Side-chain replacements in a minibinder for ribosomal protein bS6

The binder covered a stretch of β-sheet and the neighboring loops on the small ribosomal subunit protein bS6 from Desulfurella. This surface mixed aliphatic and aromatic side chains with many lysines and arginines. All structures and binding changes described here were computed by a model, and none was measured.

Target sequence: MHYDFLYIVQPNVTDEEFDTMLLDVVSRIESNGGKVLKKAIWGKKQLAYPIKKYRQGIYVNLFYEAPPTVPKQIESFLALKDDILRQMTVKTLKKDIARLTLVAQKTENTETQSETN

Starting binder sequence: GEDDEEDLSEEEFLKLMNNAADEAFDILKELEEASDDLDDEEKRRIVLAAKMEIEQLLEIAEEKFGGSEAFKEPVKKAHKAKEKLKEFLDNQ

The predicted pose of the binder on its target:
Amino acid sequence: MHYDFLYIVQPNVTDEEFDTMLLDVVSRIESNGGKVLKKAIWGKKQLAYPIKKYRQGIYVNLFYEAPPTVPKQIESFLALKDDILRQMTVKTLKKDIARLTLVAQKTENTETQSETN
Amino acid sequence: GEDDEEDLSEEEFLKLMNNAADEAFDILKELEEASDDLDDEEKRRIVLAAKMEIEQLLEIAEEKFGGSEAFKEPVKKAHKAKEKLKEFLDNQ
């Protein structure tokens, strides 16, 4: 099954902390039988309502394929991290999968696009 | 907590919820009308962000203002907005 996963990181993490957290999320998806197809860092955005007194957060979107048990495992993992302000998983319907998968393959096969962190 | 510096009053939060729901409806209308200017991935990003914001506001309304009669219609409107955003994602 395919999932859109969106999470928000507090804005004051260091680049090292951010990169480590992204790698931890990807690794946990993959170690539980999933595959991350696309990573998109939307950047720092204003929050609709402050979370833990932060008015901004760094939005990260992961598109992944996994067994249906994995989304809750990822959400439970991130729920323990103080630097994660919010998270949401949306199941991607089959009619979109081929198009989204094709875009993800082009991104990974582009010689100038290497997102393996 | 009552000591949070950024707590909105009930009236201010009601306005925020209604505005967020109205913005979600406007986003959906604009994406339908301006389909040639944005690719499908960018449309999904906009809708995903809007859905997450609506979900946050619904949770806060339940937690901080649950049981308030003033929230009955704004909560119903926000749920409708959330449903429409999900329908967009399901039909994309």

The starting design, a 92-residue minibinder, laid its second helix across the sheet, near the target's Leu6, Trp42 and Met88. Its N-terminal region reached the target loop bearing Tyr49, and its third helix approached the target's Leu93. It served as the first lead, and each mutant was built on the current lead and compared with it.

Mutant 1. After E5V, the binder was predicted to hold the target more tightly than the starting design did. Glu5, in the binder's N-terminal loop, had made no steady contact. Valine rested against the target's Tyr49 and formed a backbone-to-backbone hydrogen bond with its Pro50. Nearby, binder Asp4 gained a hydrogen bond to the backbone of target Lys52, and binder Leu16 replaced Leu8 and Phe13 against Tyr49. A compact nonpolar group on the aromatic ring probably helped anchor the loop. This mutant became the current lead.

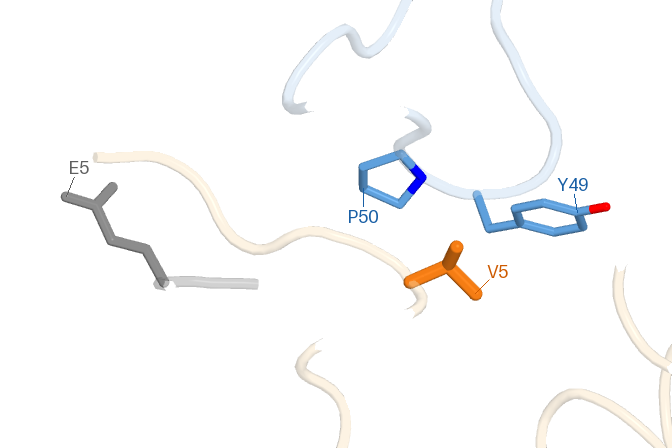
E5V beside target Tyr49 and Pro50, with the old binder laid onto the new pose, the old side chain gray, the new one orange and target residues blue. Each close-up shows one of several predicted models, with close polar atoms joined by dashes; the description keeps to bonds found in a majority of the models.

Mutant 2. Given R45L, the binder was expected to fall far short of the current lead in binding. Arg45, in the second helix, had lain against target Trp42, close to the like charge of target Lys38. Leucine kept the tryptophan contact and reached target Asn61, but binder Met52, Glu53 and Glu55 each lost a contact. Arginine can lay its flat, charged tip over an aromatic ring, which may have outweighed any repulsion.

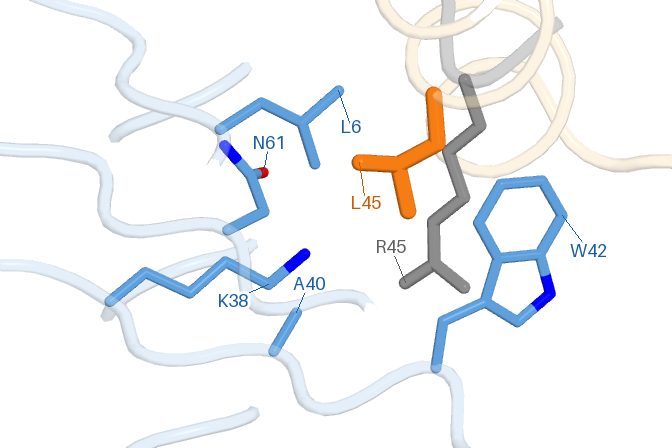
R45L with target Lys38, Trp42 and Asn61.

Mutant 3. In a word, the prediction for A49I+Q92N was better. Ala49, in the second helix, had only grazed target Leu6 and Trp42, whereas isoleucine nestled against the target's Trp42, Lys45 and Tyr59. At the binder's C-terminus, Asn92 made a backbone hydrogen bond to target Arg99, which glutamine had merely brushed. Filling space beside the aromatic rings was a plausible benefit, although the replacements were not tested separately. Both entered the current lead.

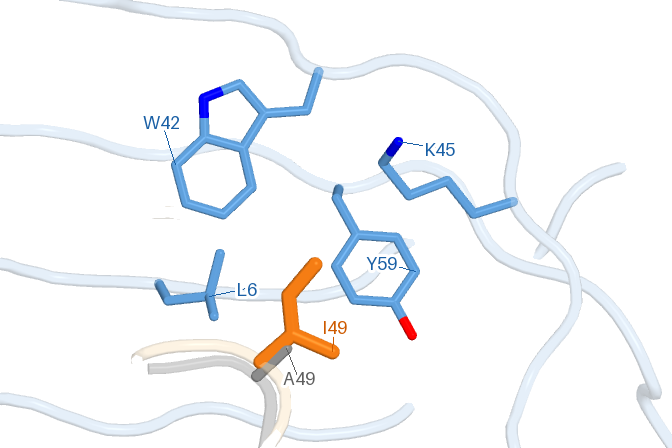
A49I among target Leu6, Trp42, Lys45 and Tyr59.

Mutant 4. It seemed that R45N+M52L left the predicted affinity lower. Binder Asn45 still touched target Trp42, but lacked arginine's reach and charge. Further along the helix, Leu52 retained methionine's contacts with the target's Leu6, Ile8, Arg86, Gln87 and Met88, losing only Tyr59. Binder Asp4 also lost contacts with target Lys52 and Lys53. Mutant 2 cast suspicion on the removal of arginine, but either replacement could have contributed.

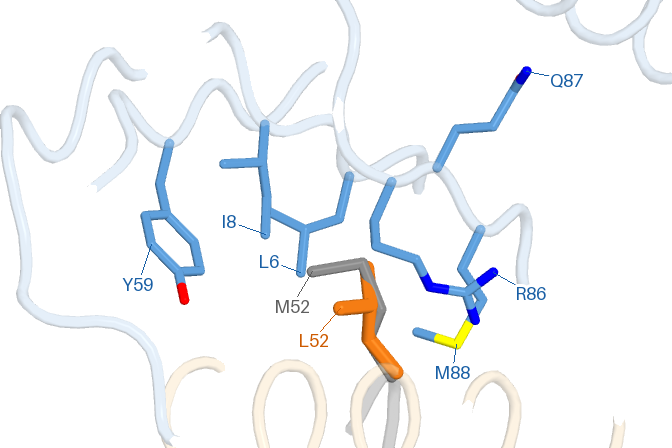
M52L among target Leu6, Ile8, Tyr59, Arg86, Gln87 and Met88.

Mutant 5. For L16A, the model expected binding to fall sharply. Leu16, in the first helix, had pressed against target Tyr49, and alanine made no steady contact. Since no other contact changed, nonpolar cover for this ring appeared important, though the leucine may also have supported the binder's fold.

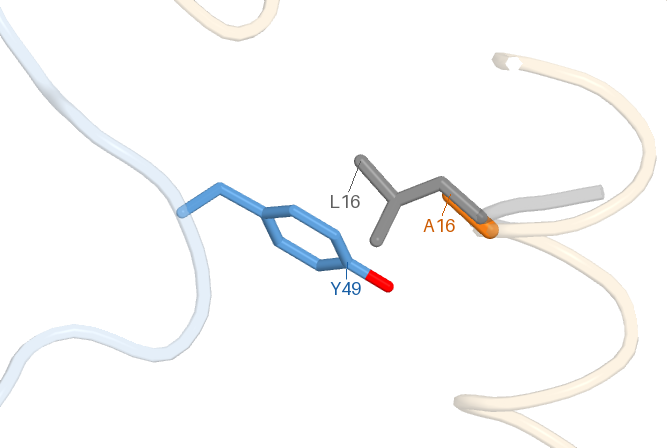
L16A beside target Tyr49.

Mutant 6. After M52L+Q56G, the binder was predicted to grip the target more tightly than the current lead did. Binder Leu52 again kept all of methionine's partners except Tyr59. Gln56, a helical turn away, had hydrogen-bonded to target Tyr49 and touched Ile51 and Arg86, while glycine scarcely reached the target. Contacts were lost rather than gained, so they did not explain the improvement, though removing the glutamine may have relieved crowding. Both replacements were carried into the current lead.

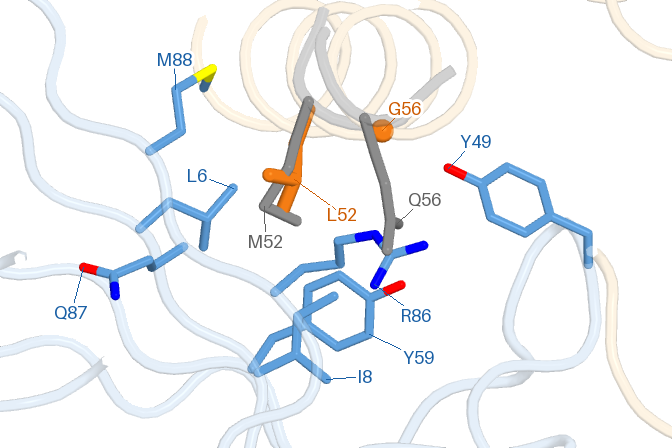
M52L+Q56G with target Leu6, Ile8, Tyr49, Arg86 and Met88.

Mutant 7. Given I49F+L89F, predicted binding fell far below that of the current lead. Binder Phe49 met the same target residues as isoleucine had: Trp42, Lys45 and Tyr59. In the third helix, position 89 exchanged target Val90 for Leu93, and binder Lys51 lost Val90 too. Either rigid ring might have been too bulky for its site.

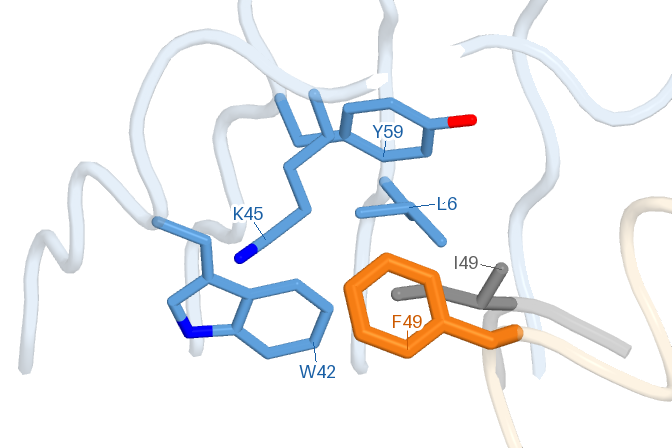
I49F among target Leu6, Trp42, Lys45 and Tyr59.

Mutant 8. The computed verdict on D4A+L48K was much worse. Alanine at binder position 4 gave up the hydrogen bond to the backbone of target Lys52. In the second helix, Lys48 kept leucine's contacts with the target's Asp4 and Trp42, adding a salt bridge to that aspartate and a hydrogen bond to target Asn61. These bonds may not have repaid the cost of partly burying a charge. Binder Lys51 and Lys86 also lost touch with target Val90.

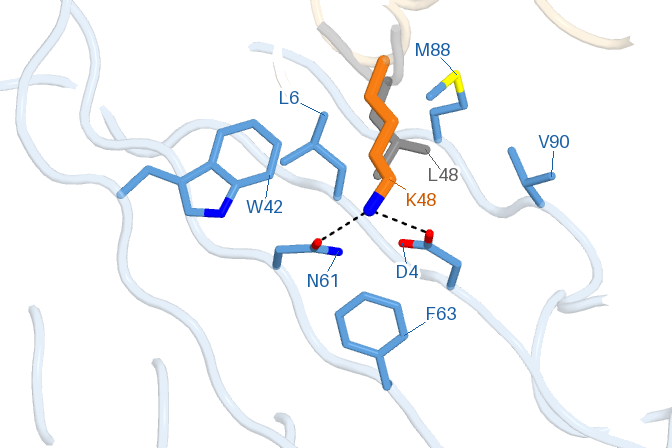
L48K among target Asp4, Leu6, Trp42, Asn61 and Val90.

Mutant 9. D4A+E55L appeared to lower the predicted affinity. Binder Ala4 again lacked the hydrogen bond to target Lys52 and only skimmed that loop. Leu55, in the second helix, lay against target Met88 as glutamate had. The missing bond was the likelier cause, since the leucine preserved its contact.

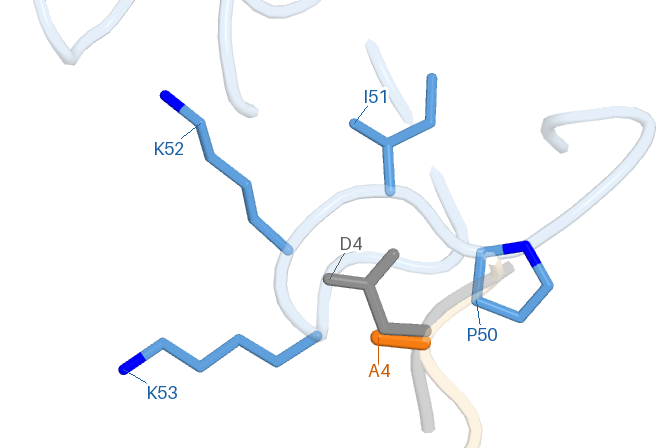
D4A beside target Pro50, Ile51, Lys52 and Lys53.

Mutant 10. For R45Y+L48A, the model expected a steep drop in binding. Binder Arg45 and Leu48 had both rested on target Trp42, so changing them together may have undermined that part of the interface. The mutant could not be placed on the target with confidence, leaving its contacts unknown.

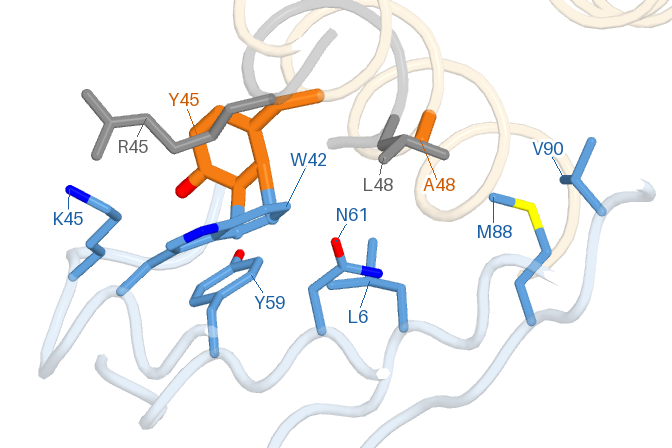
R45Y+L48A with target Trp42, Lys45, Asn61 and Val90.

Mutant 11. After D4L, the binder was predicted to hold the target far more loosely than the current lead did. Binder Leu4 touched target Lys53 but lost the hydrogen bond to Lys52, and neighboring binder Val5 lost its backbone bond with target Pro50. A bulky nonpolar group apparently disturbed the pairing of the two loops.

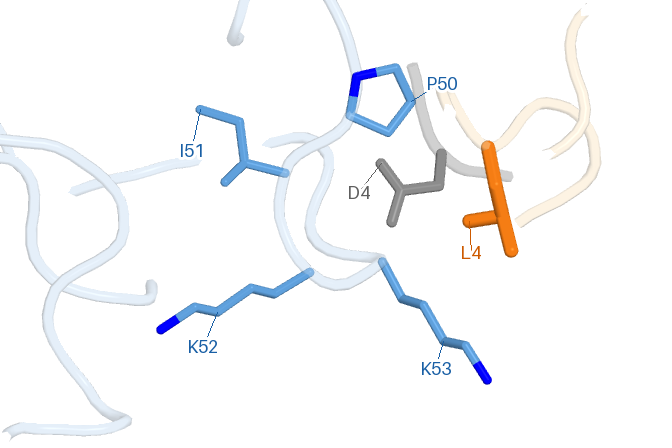
D4L beside target Pro50, Ile51, Lys52 and Lys53.

Mutant 12. Given D4A alone, the binder was expected to fall short of the current lead. The bond to target Lys52 disappeared, with no changes elsewhere. Aspartate probably suited this lysine-rich loop through both hydrogen bonding and charge. Its loss could account for mutant 9, while the larger drop in mutant 8 implicated L48K as well.

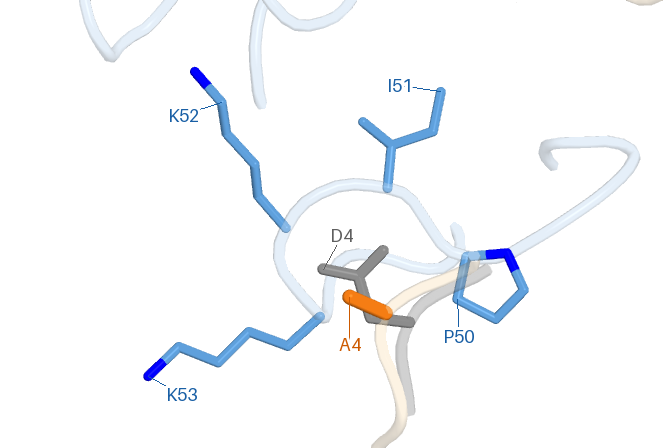
D4A beside target Pro50, Ile51, Lys52 and Lys53.

Mutant 13. The predicted effect of G1N+E55L was, in a word, neutral. The binder's first residue made no steady contact in either form, and Leu55 again took glutamate's place against target Met88. Position 55 thus seemed not to need a negative charge. The current lead was retained.

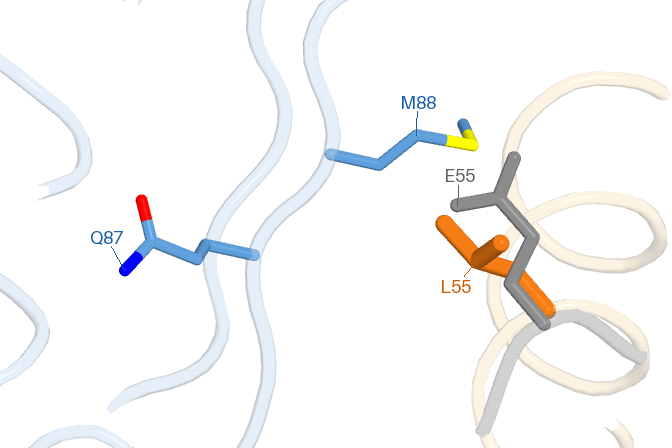
E55L beside target Gln87 and Met88.

Mutant 14. It seemed that V5T+E55V left the predicted affinity about where it was. Binder Thr5, branched like valine, stayed against target Tyr49 and hydrogen-bonded to the backbone of Pro50. Binder Val55 hardly reached target Met88, suggesting that this contact was dispensable, unless new contacts of binder Asp4 with target Lys52 and Lys53 compensated. Neither replacement was kept.

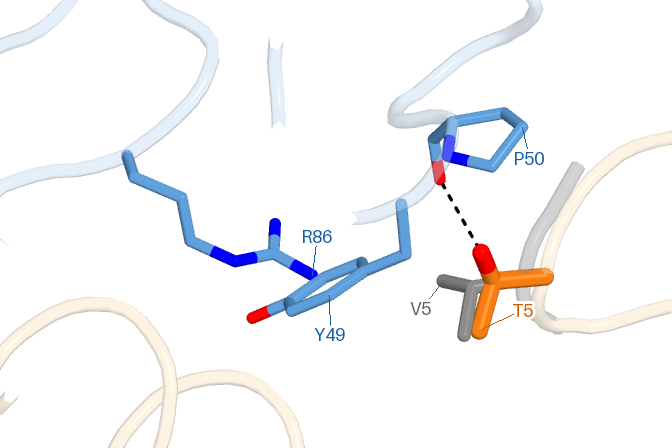
V5T with target Tyr49, Pro50 and Arg86.

Mutant 15. For V5S+L89I, the model expected binding to fall a long way. Binder Ser5 made no steady contact, and the adjacent Asp4 lost its bond to target Lys52. Binder Ile89 preserved leucine's contact with target Val90. The loss therefore probably arose in the loop, where serine lacked the methyl group that threonine could offer target Tyr49, although V5S was not tested alone.

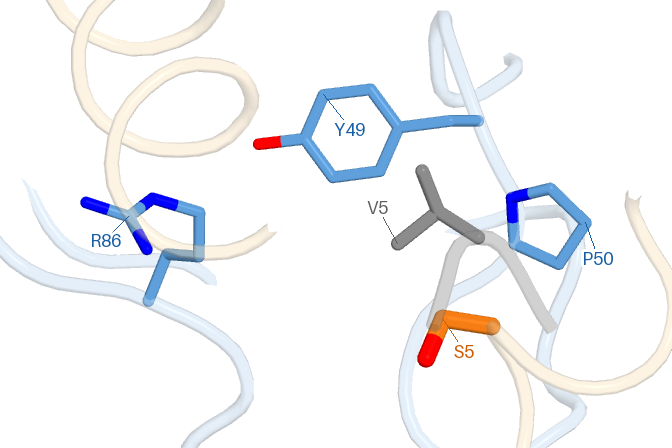
V5S with target Tyr49, Pro50 and Arg86.

Mutant 16. After E55F+L57F, the binder's predicted hold was much looser than the current lead's. In the second helix, Phe55 still met target Met88 and Phe57 still met target Tyr49. However, binder Leu16 lost Tyr49, and binder Leu52 lost target Arg86. The larger rings may have displaced these neighbors, and new salt bridges elsewhere did not appear to compensate.

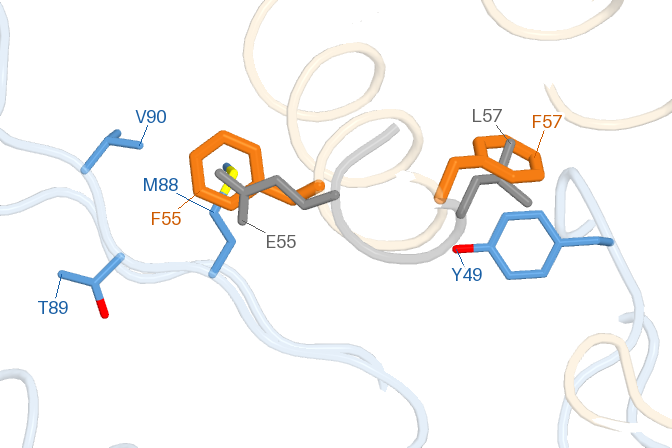
E55F+L57F with target Tyr49, Met88 and Val90.

The best design overall was mutant 6, which carried E5V+A49I+M52L+Q56G+Q92N. It had a confidently modelled interface and was predicted to bind far better than the starting design.

Final binder sequence: GEDDVEDLSEEEFLKLMNNAADEAFDILKELEEASDDLDDEEKRRIVLIAKLEIEGLLEIAEEKFGGSEAFKEPVKKAHKAKEKLKEFLDNN

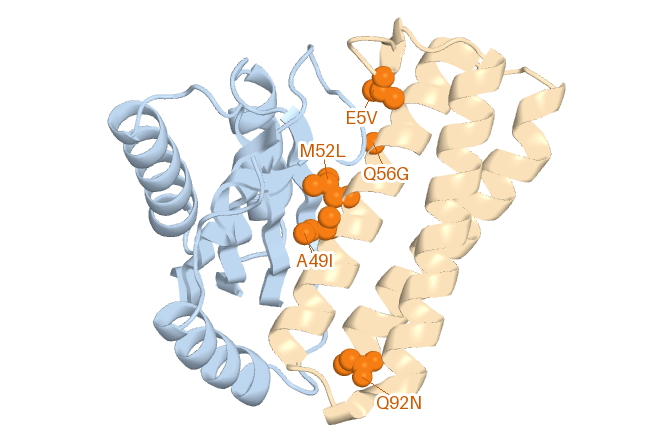
The final complex, with the target pale blue, the binder pale orange and side chains that differ from the start shown as orange spheres.

At the target's Tyr49 loop, the predictions favored nonpolar cover for the ring and hydrogen bonds to the backbone. The binder supplied these through Leu16, Leu57, a small branched residue at position 5 (valine or threonine) and Asp4. On the sheet, they favored binder Arg45, Leu48 and Ile49 around target Trp42, with Leu52 against the patch formed by target Leu6, Ile8 and Met88. Glycine at binder position 56 and asparagine at 92 were favored only alongside other replacements, while position 55 accepted glutamate, leucine or valine.

The predictions argued against shortening binder Leu16, replacing Arg45, making position 4 nonpolar or putting a charge at position 48. Less certainly, because they came in pairs, they disfavored serine at position 5 and phenylalanine at 49, 55, 57 or 89. Overall, they favored medium-sized aliphatic side chains fitted around the target's aromatic rings, with the binder's Asp4 and Arg45 left in place.